The binder covers a stretch of β-strand on a bacterial addiction module toxin of the HicA family, together with neighbouring loops and the edge of a helix. This surface mixes nonpolar side chains, positive charges and exposed backbone. The binder is a nanobody of 126 residues, numbered sequentially along its chain rather than by an antibody scheme.

Target sequence: MKLYKVREILRVLKNDGWVLLRQKGSHQQFAHPTKKGLVTVSFHSSNDDLHPRIAKSIFNQAGLKEDK

Starting nanobody: QVQLVESGGGLVQAGDSLRLSCAASGRTSSILVVAWFRQAPGKEREFVAAILWRKGTKYYADSVRGRFTISKDNAKNTVNLRMNSLKSEDTAIYYCAAERSSGGDFTLLPDKFDYWGQGTQVTVSS

This is the structural model for those sequences.
Amino acid sequence: MKLYKVREILRVLKNDGWVLLRQKGSHQQFAHPTKKGLVTVSFHSSNDDLHPRIAKSIFNQAGLKEDK
Amino acid sequence: QVQLVESGGGLVQAGDSLRLSCAASGRTSSILVVAWFRQAPGKEREFVAAILWRKGTKYYADSVRGRFTISKDNAKNTVNLRMNSLKSEDTAIYYCAAERSSGGDFTLLPDKFDYWGQGTQVTVSS
């Protein structure tokens, strides 16, 4: 499983059409024009490393598959 | 240099429909996205719906998806919000807002919107 920086996950979301909808503290929530639900990403810096289980959860919420 | 004027608010019963309009004037070529936000008393302002000015891509909050429709009338430079199946929870002041192009990404956060209308009250009685 690849180790992701927060900024890499944010780029993946942006490229798939997710747009920042809400920000509270360290939490950002994103919406998509055709996909139901929200994706939540929690971080303090875009250069933070994400735990692999958290990154996998974000991909699942977004309906995306991780490339190896 | 963009002015936004909302209209169409009012008092309706639960289950009714209502249509809000946001007329844009001034330097409308600079608009990237137009959105509707709403704010009930004692609550934070929340996103309702948005439309990209040129592409027409539409975004909806989950609470209104399937009930509300955002659209743009290019001939009148007007963005409309058709609200069907209204609920008491939809009661709020509805604001039209525009974010101008700044050479990058857009967001749906209220802080990033440069121009705001005065708001129009929608009240849904049960």
């Amino acid at each position: 499983m690849k180790l992701y920086k927060v900024r890499e996950i944010l780029r993946v979301l942006k490229n798939d059409g997710w747009v920042l909808l809400r920000q509270k503290g360290s939490h950002q929530q994103f919406a998509h024009p055709t996909k139901k639900g929200l994706v939540t990403v929690s971080f303090h810096s875009s250069n933070d490393d994400l735990h692999p289980r958290i990154a996998k959860s974000i991909f699942n919420q977004a309906g995306l598959k991780e490339d190896k | 240099q963009v002015q936004l004027v909302e209209s169409g608010g009012g008092l309706v019963q639960a289950g009714d429909s209502l249509r809000l309009s946001c007329a844009a004037s001034g330097r409308t070529s600079s608009i990237l996205v137009v959105a509707w936000f709403r704010q009930a008393p004692g609550k934070e302002r929340e996103f309702v719906a948005a439309i990209l000015w040129r592409k027409g891509t539409k975004y909806y909050a989950d609470s209104v998806r399937g009930r509300f429709t955002i659209s743009k009338d290019n001939a009148k430079n007007t963005v409309n919000l058709r609200m069907n199946s209204l609920k008491s929870e939809d009661t709020a002041i509805y604001y039209c807002a525009a974010e101008r192009s700044s050479g990058g990404d857009f967001t749906l956060l209220p802080d990033k919107f440069d121009y705001w209308g005065q708001g129009t009250q929608v009240t849904v009685s049960s």

All structures and binding effects here are model predictions, and experiments might show something different. Each step alters the parent sequence, meaning the best design so far. Substitutions are always in the nanobody, and its contacts are always with target residues.

## Step 1: positions 59 and 108

Tyr59 in CDR2 lies against the target's Val19, His32 and Pro33. Leu108 in CDR3 touches target Val19 and Leu21 and forms a backbone-to-backbone hydrogen bond with Leu20. What follows from aspartate in place of Tyr59 and threonine in place of Leu108?

The pair is predicted to be very harmful, and no reliable bound arrangement emerges. Both new side chains are smaller and more polar, so they probably cover this nonpolar patch poorly.

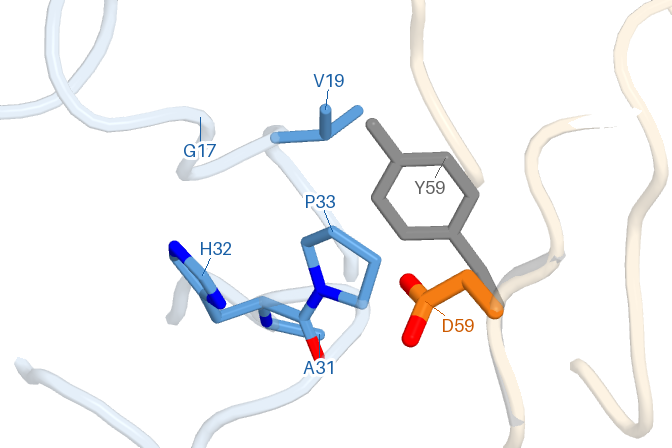
Aspartate in place of Tyr59, overlaid on the parent's pose near target Val19, His32 and Pro33, with the old side chain gray, the new one orange and target residues blue. Dashes in these pictures mark polar contacts in a single prediction; the discussion ignores those that don't recur across predictions.

## Step 2: positions 58, 59 and 109

Lys58 grazes target Pro33, Tyr59 covers the patch beside it, and Leu109 in CDR3 meets target Leu20 and Arg22. How does the design fare with tyrosine in place of Lys58, leucine in place of Tyr59 and methionine in place of Leu109?

These substitutions are predicted to be severely harmful, leaving the binder's placement uncertain. Leucine is nonpolar but lacks a flat ring, which may matter at 59, though the three effects cannot be separated.

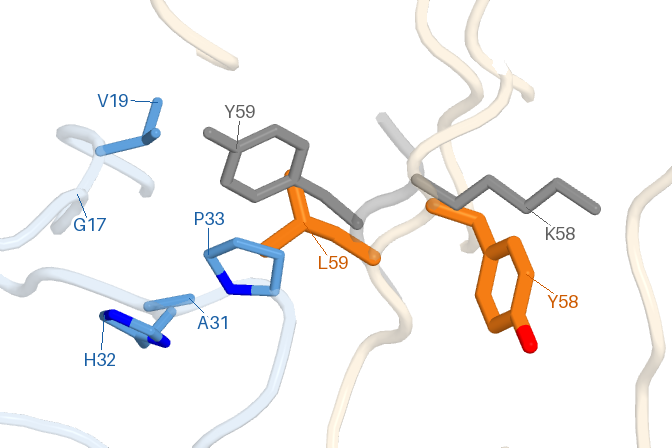
Leucine in place of Tyr59 and tyrosine in place of Lys58, near target Val19, His32 and Pro33.

## Step 3: positions 59 and 110

Tyr59 rests on target Val19, His32 and Pro33, while Pro110 in CDR3 has no lasting contact. What is the effect of phenylalanine in place of Tyr59 and glutamate in place of Pro110?

This is predicted to be helpful, and both substitutions enter the parent sequence. Phe59 keeps the same partners without the hydroxyl, and Glu110 makes no steady contact. Binder Asp105 stops packing against target Lys14 but keeps their salt bridge. These contacts do not explain the gain.

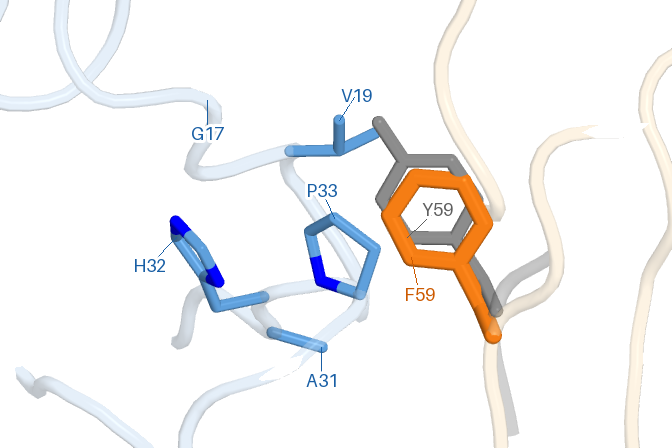
Phenylalanine in place of Tyr59, beside target Val19, His32 and Pro33.

## Step 4: positions 57 and 109

Thr57 in CDR2 touches target Pro33, and Leu109 now reaches target Leu20, Arg22 and Gln23. What happens with valine in place of Thr57 and isoleucine in place of Leu109?

The combination is predicted to be harmful. Val57 still meets Pro33, and binder Asp105 packs against Lys14 again, but Ile109 no longer reaches Gln23. Isoleucine branches close to the backbone and may fit less well, or the hydroxyl of Thr57 may be missed.

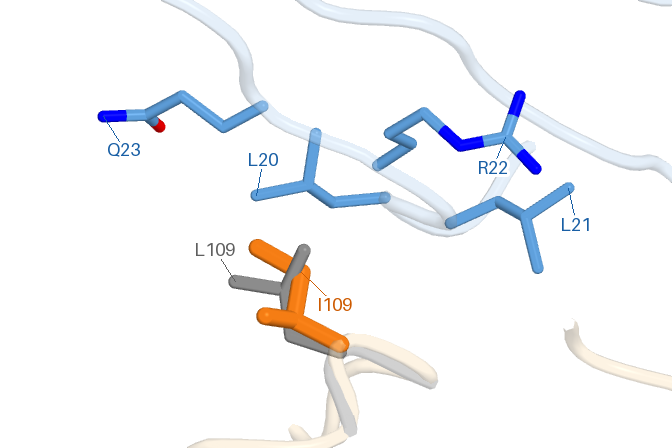
Isoleucine in place of Leu109, near target Leu20, Arg22 and Gln23.

## Step 5: positions 107 and 109

Thr107 in CDR3 and Leu109 both lean on target Leu20, with Leu109 extending to Arg22 and Gln23. How does the binder respond to isoleucine in place of Thr107 and asparagine in place of Leu109?

The response is predicted to be strongly harmful, with no dependable docking. Asparagine may be too short and polar to cover Leu20, and isoleucine removes a hydroxyl beside the target strand.

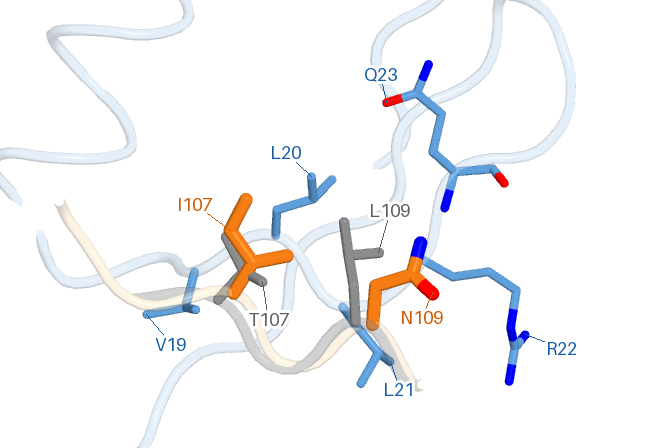
Asparagine in place of Leu109 and isoleucine in place of Thr107, along target Val19 to Gln23.

## Step 6: positions 106, 107 and 109

Phe106 in CDR3 contacts target Val19, next to Thr107 and Leu109 on target Leu20. What comes of leucine in place of Phe106, isoleucine in place of Thr107 and isoleucine in place of Leu109?

Together they are predicted to be harmful. Yet each position keeps its partners, binder Glu44 gains a salt bridge to target Lys24, and Asp105 packs against Lys14, so the contacts leave the decline unexplained. Because this variant docks with Ile107, that residue alone is unlikely to account for step 5.

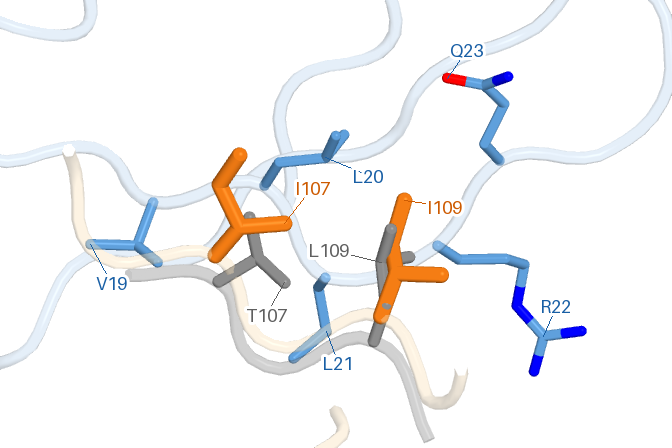
Isoleucine in place of both Leu109 and Thr107, along target Val19 to Gln23.

## Step 7: positions 59 and 105

Phe59 covers target Val19, His32 and Pro33, and Asp105 in CDR3 forms a salt bridge with Lys14 on the target helix. What about lysine in place of Phe59 and histidine in place of Asp105?

This pair is predicted to be very harmful, and the complex becomes poorly defined. Plausibly, lysine brings an unwelcome charge to a largely nonpolar patch, while histidine cannot supply the negative charge that pairs with Lys14.

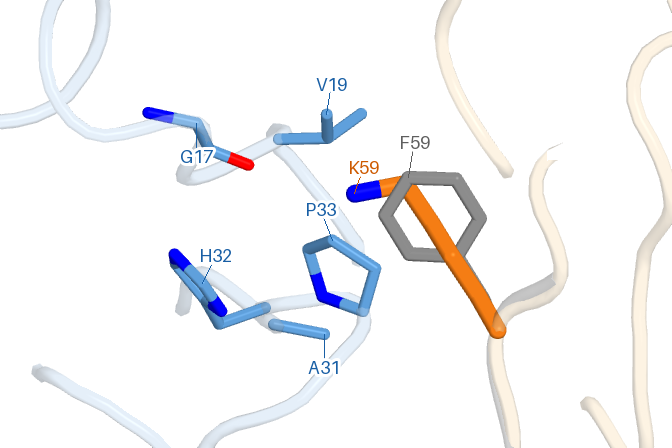
Lysine in place of Phe59, overlaid on the parent's pose near target Val19, His32 and Pro33.

## Step 8: positions 59, 106 and 108

Phe59, Phe106 and Leu108 converge on target Val19, and Leu108 also touches Leu21. What results from leucine in place of Phe59, leucine in place of Phe106 and glutamine in place of Leu108?

The set is predicted to be severely harmful, with no trustworthy binding position. Leu106 allows docking in step 6, so suspicion falls on the missing ring at 59 and the polar amide at 108.

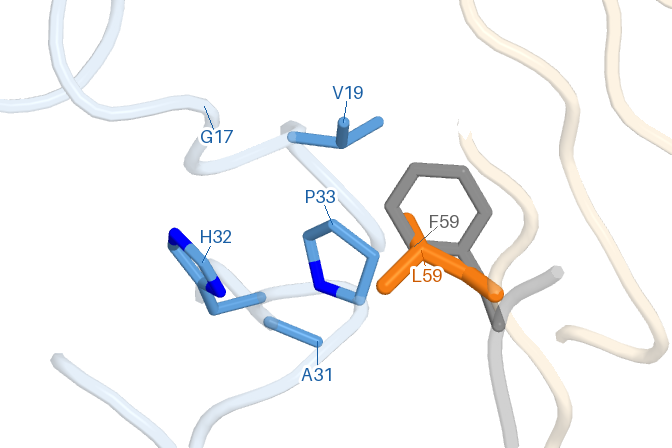
Leucine in place of Phe59, near target Val19, His32 and Pro33.

## Step 9: positions 58, 59 and 107

Lys58 brushes target Pro33, Phe59 lies against it, and Thr107 meets target Leu20. How do arginine in place of Lys58, tryptophan in place of Phe59 and glycine in place of Thr107 perform?

They are predicted to be very harmful, and the binder finds no convincing placement. Tryptophan may be too bulky for the patch, while glycine removes a side chain and may loosen CDR3.

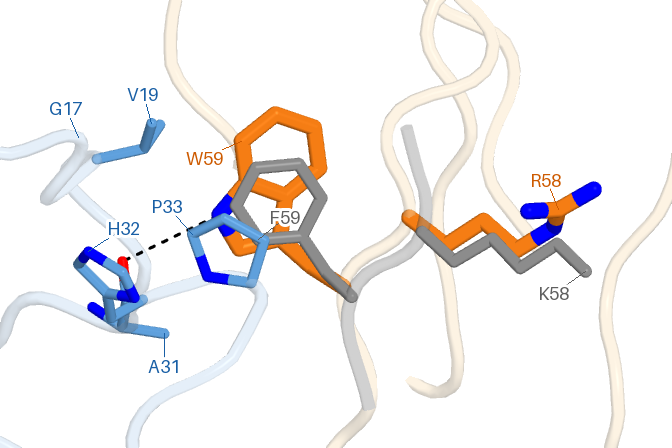
Tryptophan in place of Phe59 and arginine in place of Lys58, near target Val19, His32 and Pro33.

## Step 10: positions 32, 106 and 109

The binder's Leu32 in CDR1 has no steady contact. Phe106 touches target Val19, and Leu109 spans target Leu20, Arg22 and Gln23. What follows from lysine in place of Leu32, proline in place of Phe106 and glutamine in place of Leu109?

The trio is predicted to be helpful and is carried into the parent sequence. Lys32 stays out of contact, Pro106 only skims Val19, and Gln109 keeps just Leu20. Binder Thr107 eases away from Leu20, while Phe59 adds target Ala31 and Asp105 packs against Lys14. Proline may steady the loop and let the binder settle differently, but no single substitution can be credited.

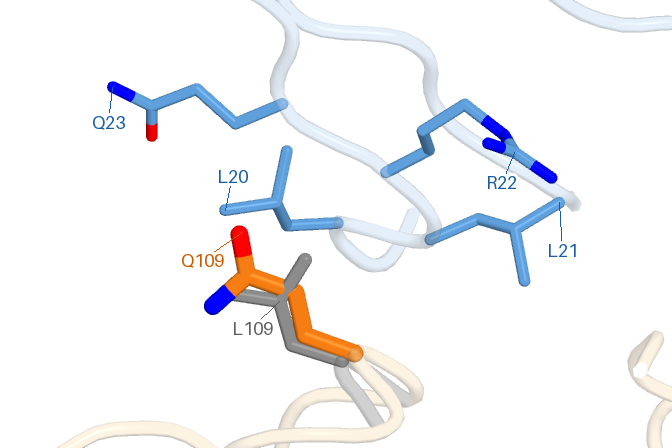
Glutamine in place of Leu109, near target Leu20, Arg22 and Gln23.

## Step 11: positions 58, 105 and 107

Lys58 lightly touches target Pro33, Asp105 pairs with target Lys14, and Thr107 skims target Val19 and Leu20. What is the effect of tryptophan in place of Lys58, tyrosine in place of Asp105 and leucine in place of Thr107?

The effect is predicted to be strongly harmful, and no clear complex forms. Tyrosine cannot keep the salt bridge, and the added bulk may crowd the interface.

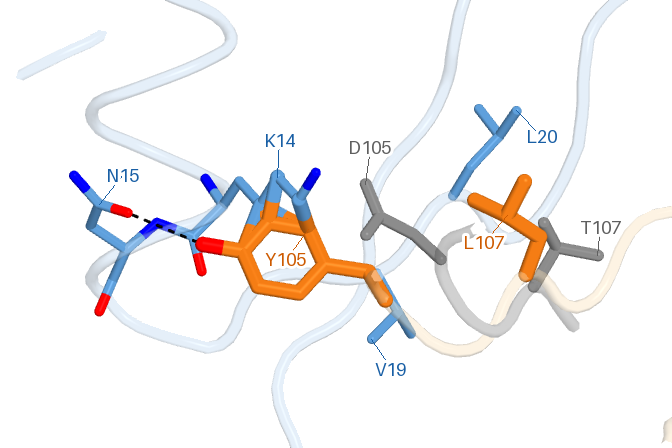
Tyrosine in place of Asp105 and leucine in place of Thr107, near target Lys14, Val19 and Leu20.

## Step 12: positions 59, 105 and 108

Phe59 covers target Val19 and Ala31 to Pro33, Asp105 pairs with Lys14, and Leu108 lies along the target strand. What happens with proline in place of Phe59, leucine in place of Asp105 and isoleucine in place of Leu108?

This is predicted to be very harmful, leaving the docking unresolved. Losing both the ring and the salt bridge is a likely cause, so the result says little about isoleucine itself.

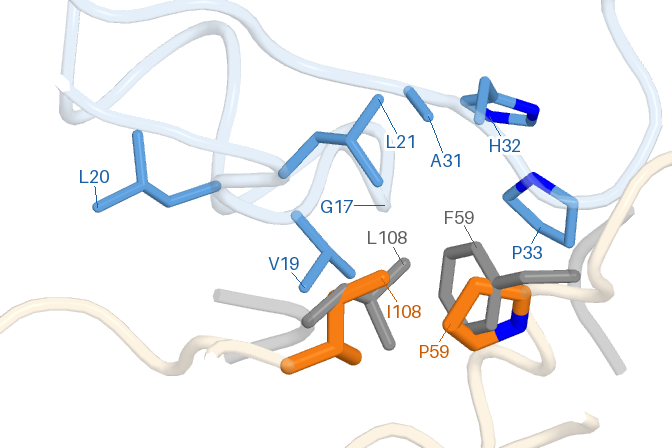
Isoleucine in place of Leu108 and proline in place of Phe59, near target Val19, Leu21, His32 and Pro33.

## Step 13: positions 99, 101 and 111

Glu99, Ser101 and Asp111 lie in CDR3 without lasting target contacts. How does the design fare with glutamine in place of Glu99, aspartate in place of Ser101 and glutamate in place of Asp111?

These substitutions are predicted to be helpful, and all join the parent sequence. None makes a steady contact, so any benefit is presumably indirect, perhaps through loop shape. In the new parent sequence, Thr107 hydrogen bonds to the backbone of target Leu20.

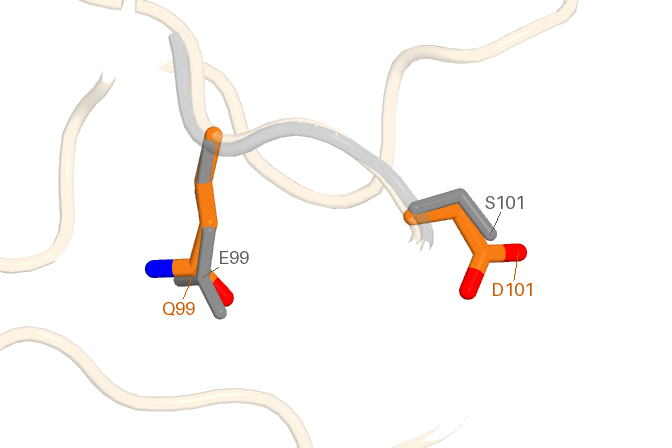
Glutamine in place of Glu99 and aspartate in place of Ser101, with no target residue close enough to be drawn.

## Step 14: positions 59 and 107

Phe59 rests on target Val19 and Ala31 to Pro33, and Thr107 has its hydrogen bond to target Leu20. In this setting, what comes of tryptophan in place of Phe59 and glycine in place of Thr107?

The pair is predicted to be severely harmful. The binder does dock, with Trp59 touching the same residues, but Gly107 loses the hydrogen bond and hardly reaches Leu20. That loss is a plausible cause, although a poor fit of the larger ring remains possible.

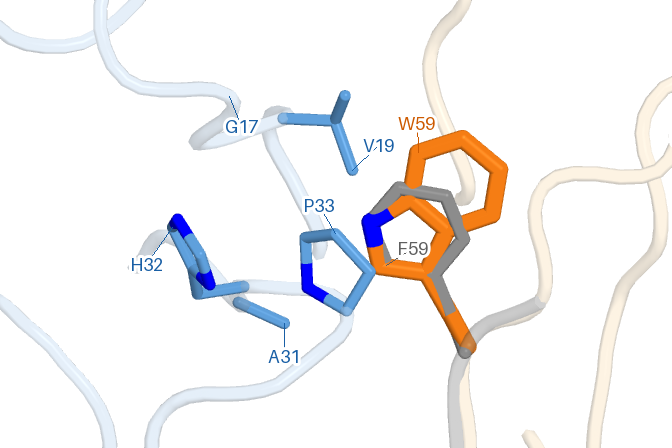
Tryptophan in place of Phe59, beside target Val19, Ala31, His32 and Pro33.

## Step 15: positions 59, 108 and 109

Phe59 and Leu108 share target Val19, Leu108 also meets Leu21, and Gln109 touches target Leu20. What about histidine in place of Phe59, tyrosine in place of Leu108 and lysine in place of Gln109?

The combination is predicted to be very harmful, with no credible bound arrangement. Histidine may be too polar, tyrosine too large, or lysine repelled by nearby target Arg22.

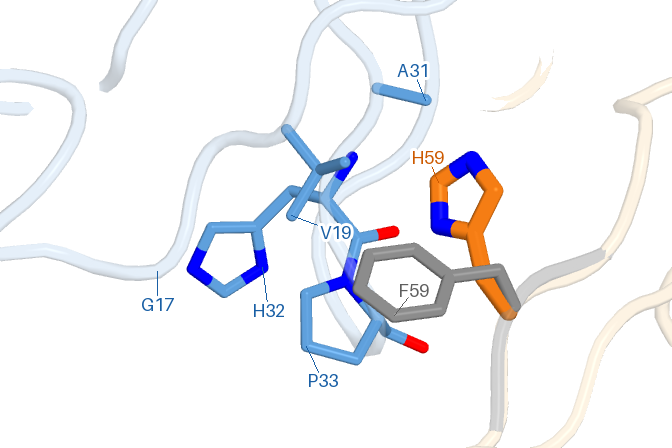
Histidine in place of Phe59, overlaid on the parent's pose near target Val19, Ala31, His32 and Pro33.

## Step 16: positions 59 and 109

Phe59 lies on target Val19 and Ala31 to Pro33, and Gln109 on target Leu20. What results from tyrosine in place of Phe59 and leucine in place of Gln109, both starting residues?

The pair is predicted to be harmless, scarcely differing from the parent sequence, which is retained. Tyr59 keeps the ring's contacts and adds a hydrogen bond to the backbone of target Gly17. Leu109 regains Arg22 and Gln23, while binder Thr107 loses its hydrogen bond. These effects may cancel, or the gains in steps 3 and 10 may owe more to the accompanying substitutions.

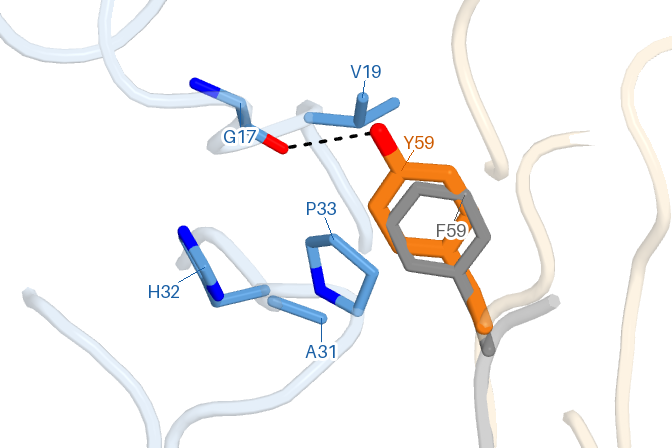
Tyrosine in place of Phe59, near target Gly17, Val19, Ala31, His32 and Pro33.

## The resulting design

The best design overall comes from step 13 and carries Lys32, Phe59, Gln99, Asp101, Pro106, Gln109, Glu110 and Glu111. It is predicted to be far better than the start, with moderate confidence in its interface.

Final nanobody: QVQLVESGGGLVQAGDSLRLSCAASGRTSSIKVVAWFRQAPGKEREFVAAILWRKGTKFYADSVRGRFTISKDNAKNTVNLRMNSLKSEDTAIYYCAAQRDSGGDPTLQEEKFDYWGQGTQVTVSS

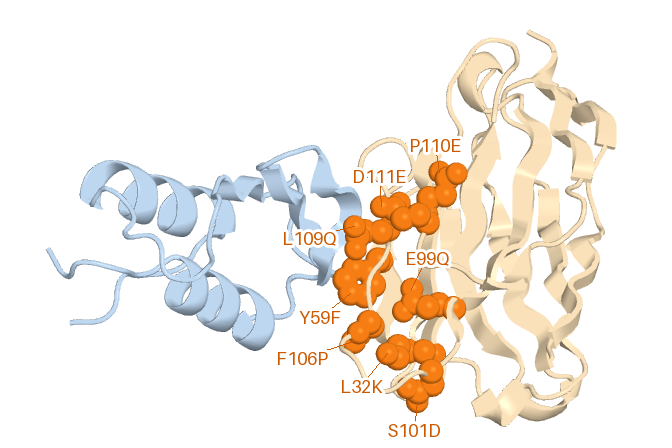
The whole final complex, with the target pale blue, the binder pale orange and side chains that differ from the start as orange spheres.

## What this target wants

Since substitutions always come in groups, preferences at single positions are inferences. The predictions favor phenylalanine or tyrosine at binder position 59, over target Val19, Ala31, His32 and Pro33. They favor Leu108, covering target Val19 and Leu21 while its backbone bonds to Leu20, and the negative charge of Asp105 opposite target Lys14. Threonine suits 107, where it can hydrogen bond to the target strand, and glutamine or leucine suits 109, against target Leu20.

Around this core, binder Phe47 meets target Leu21 and Thr57 meets Pro33, while framework residues Asp62 and Arg65 hydrogen bond to the backbone of target Gly37 and Pro33, respectively. Gains can also accompany substitutions outside the contact surface, particularly in CDR3.

The predictions disfavor combinations that put a charged, nonaromatic, more polar or larger side chain at 59, remove the charge at 105, replace Thr107 or Leu108, or put isoleucine at 109. They give no reason to add contacts for their own sake, since variants that gain them can fare the same or worse.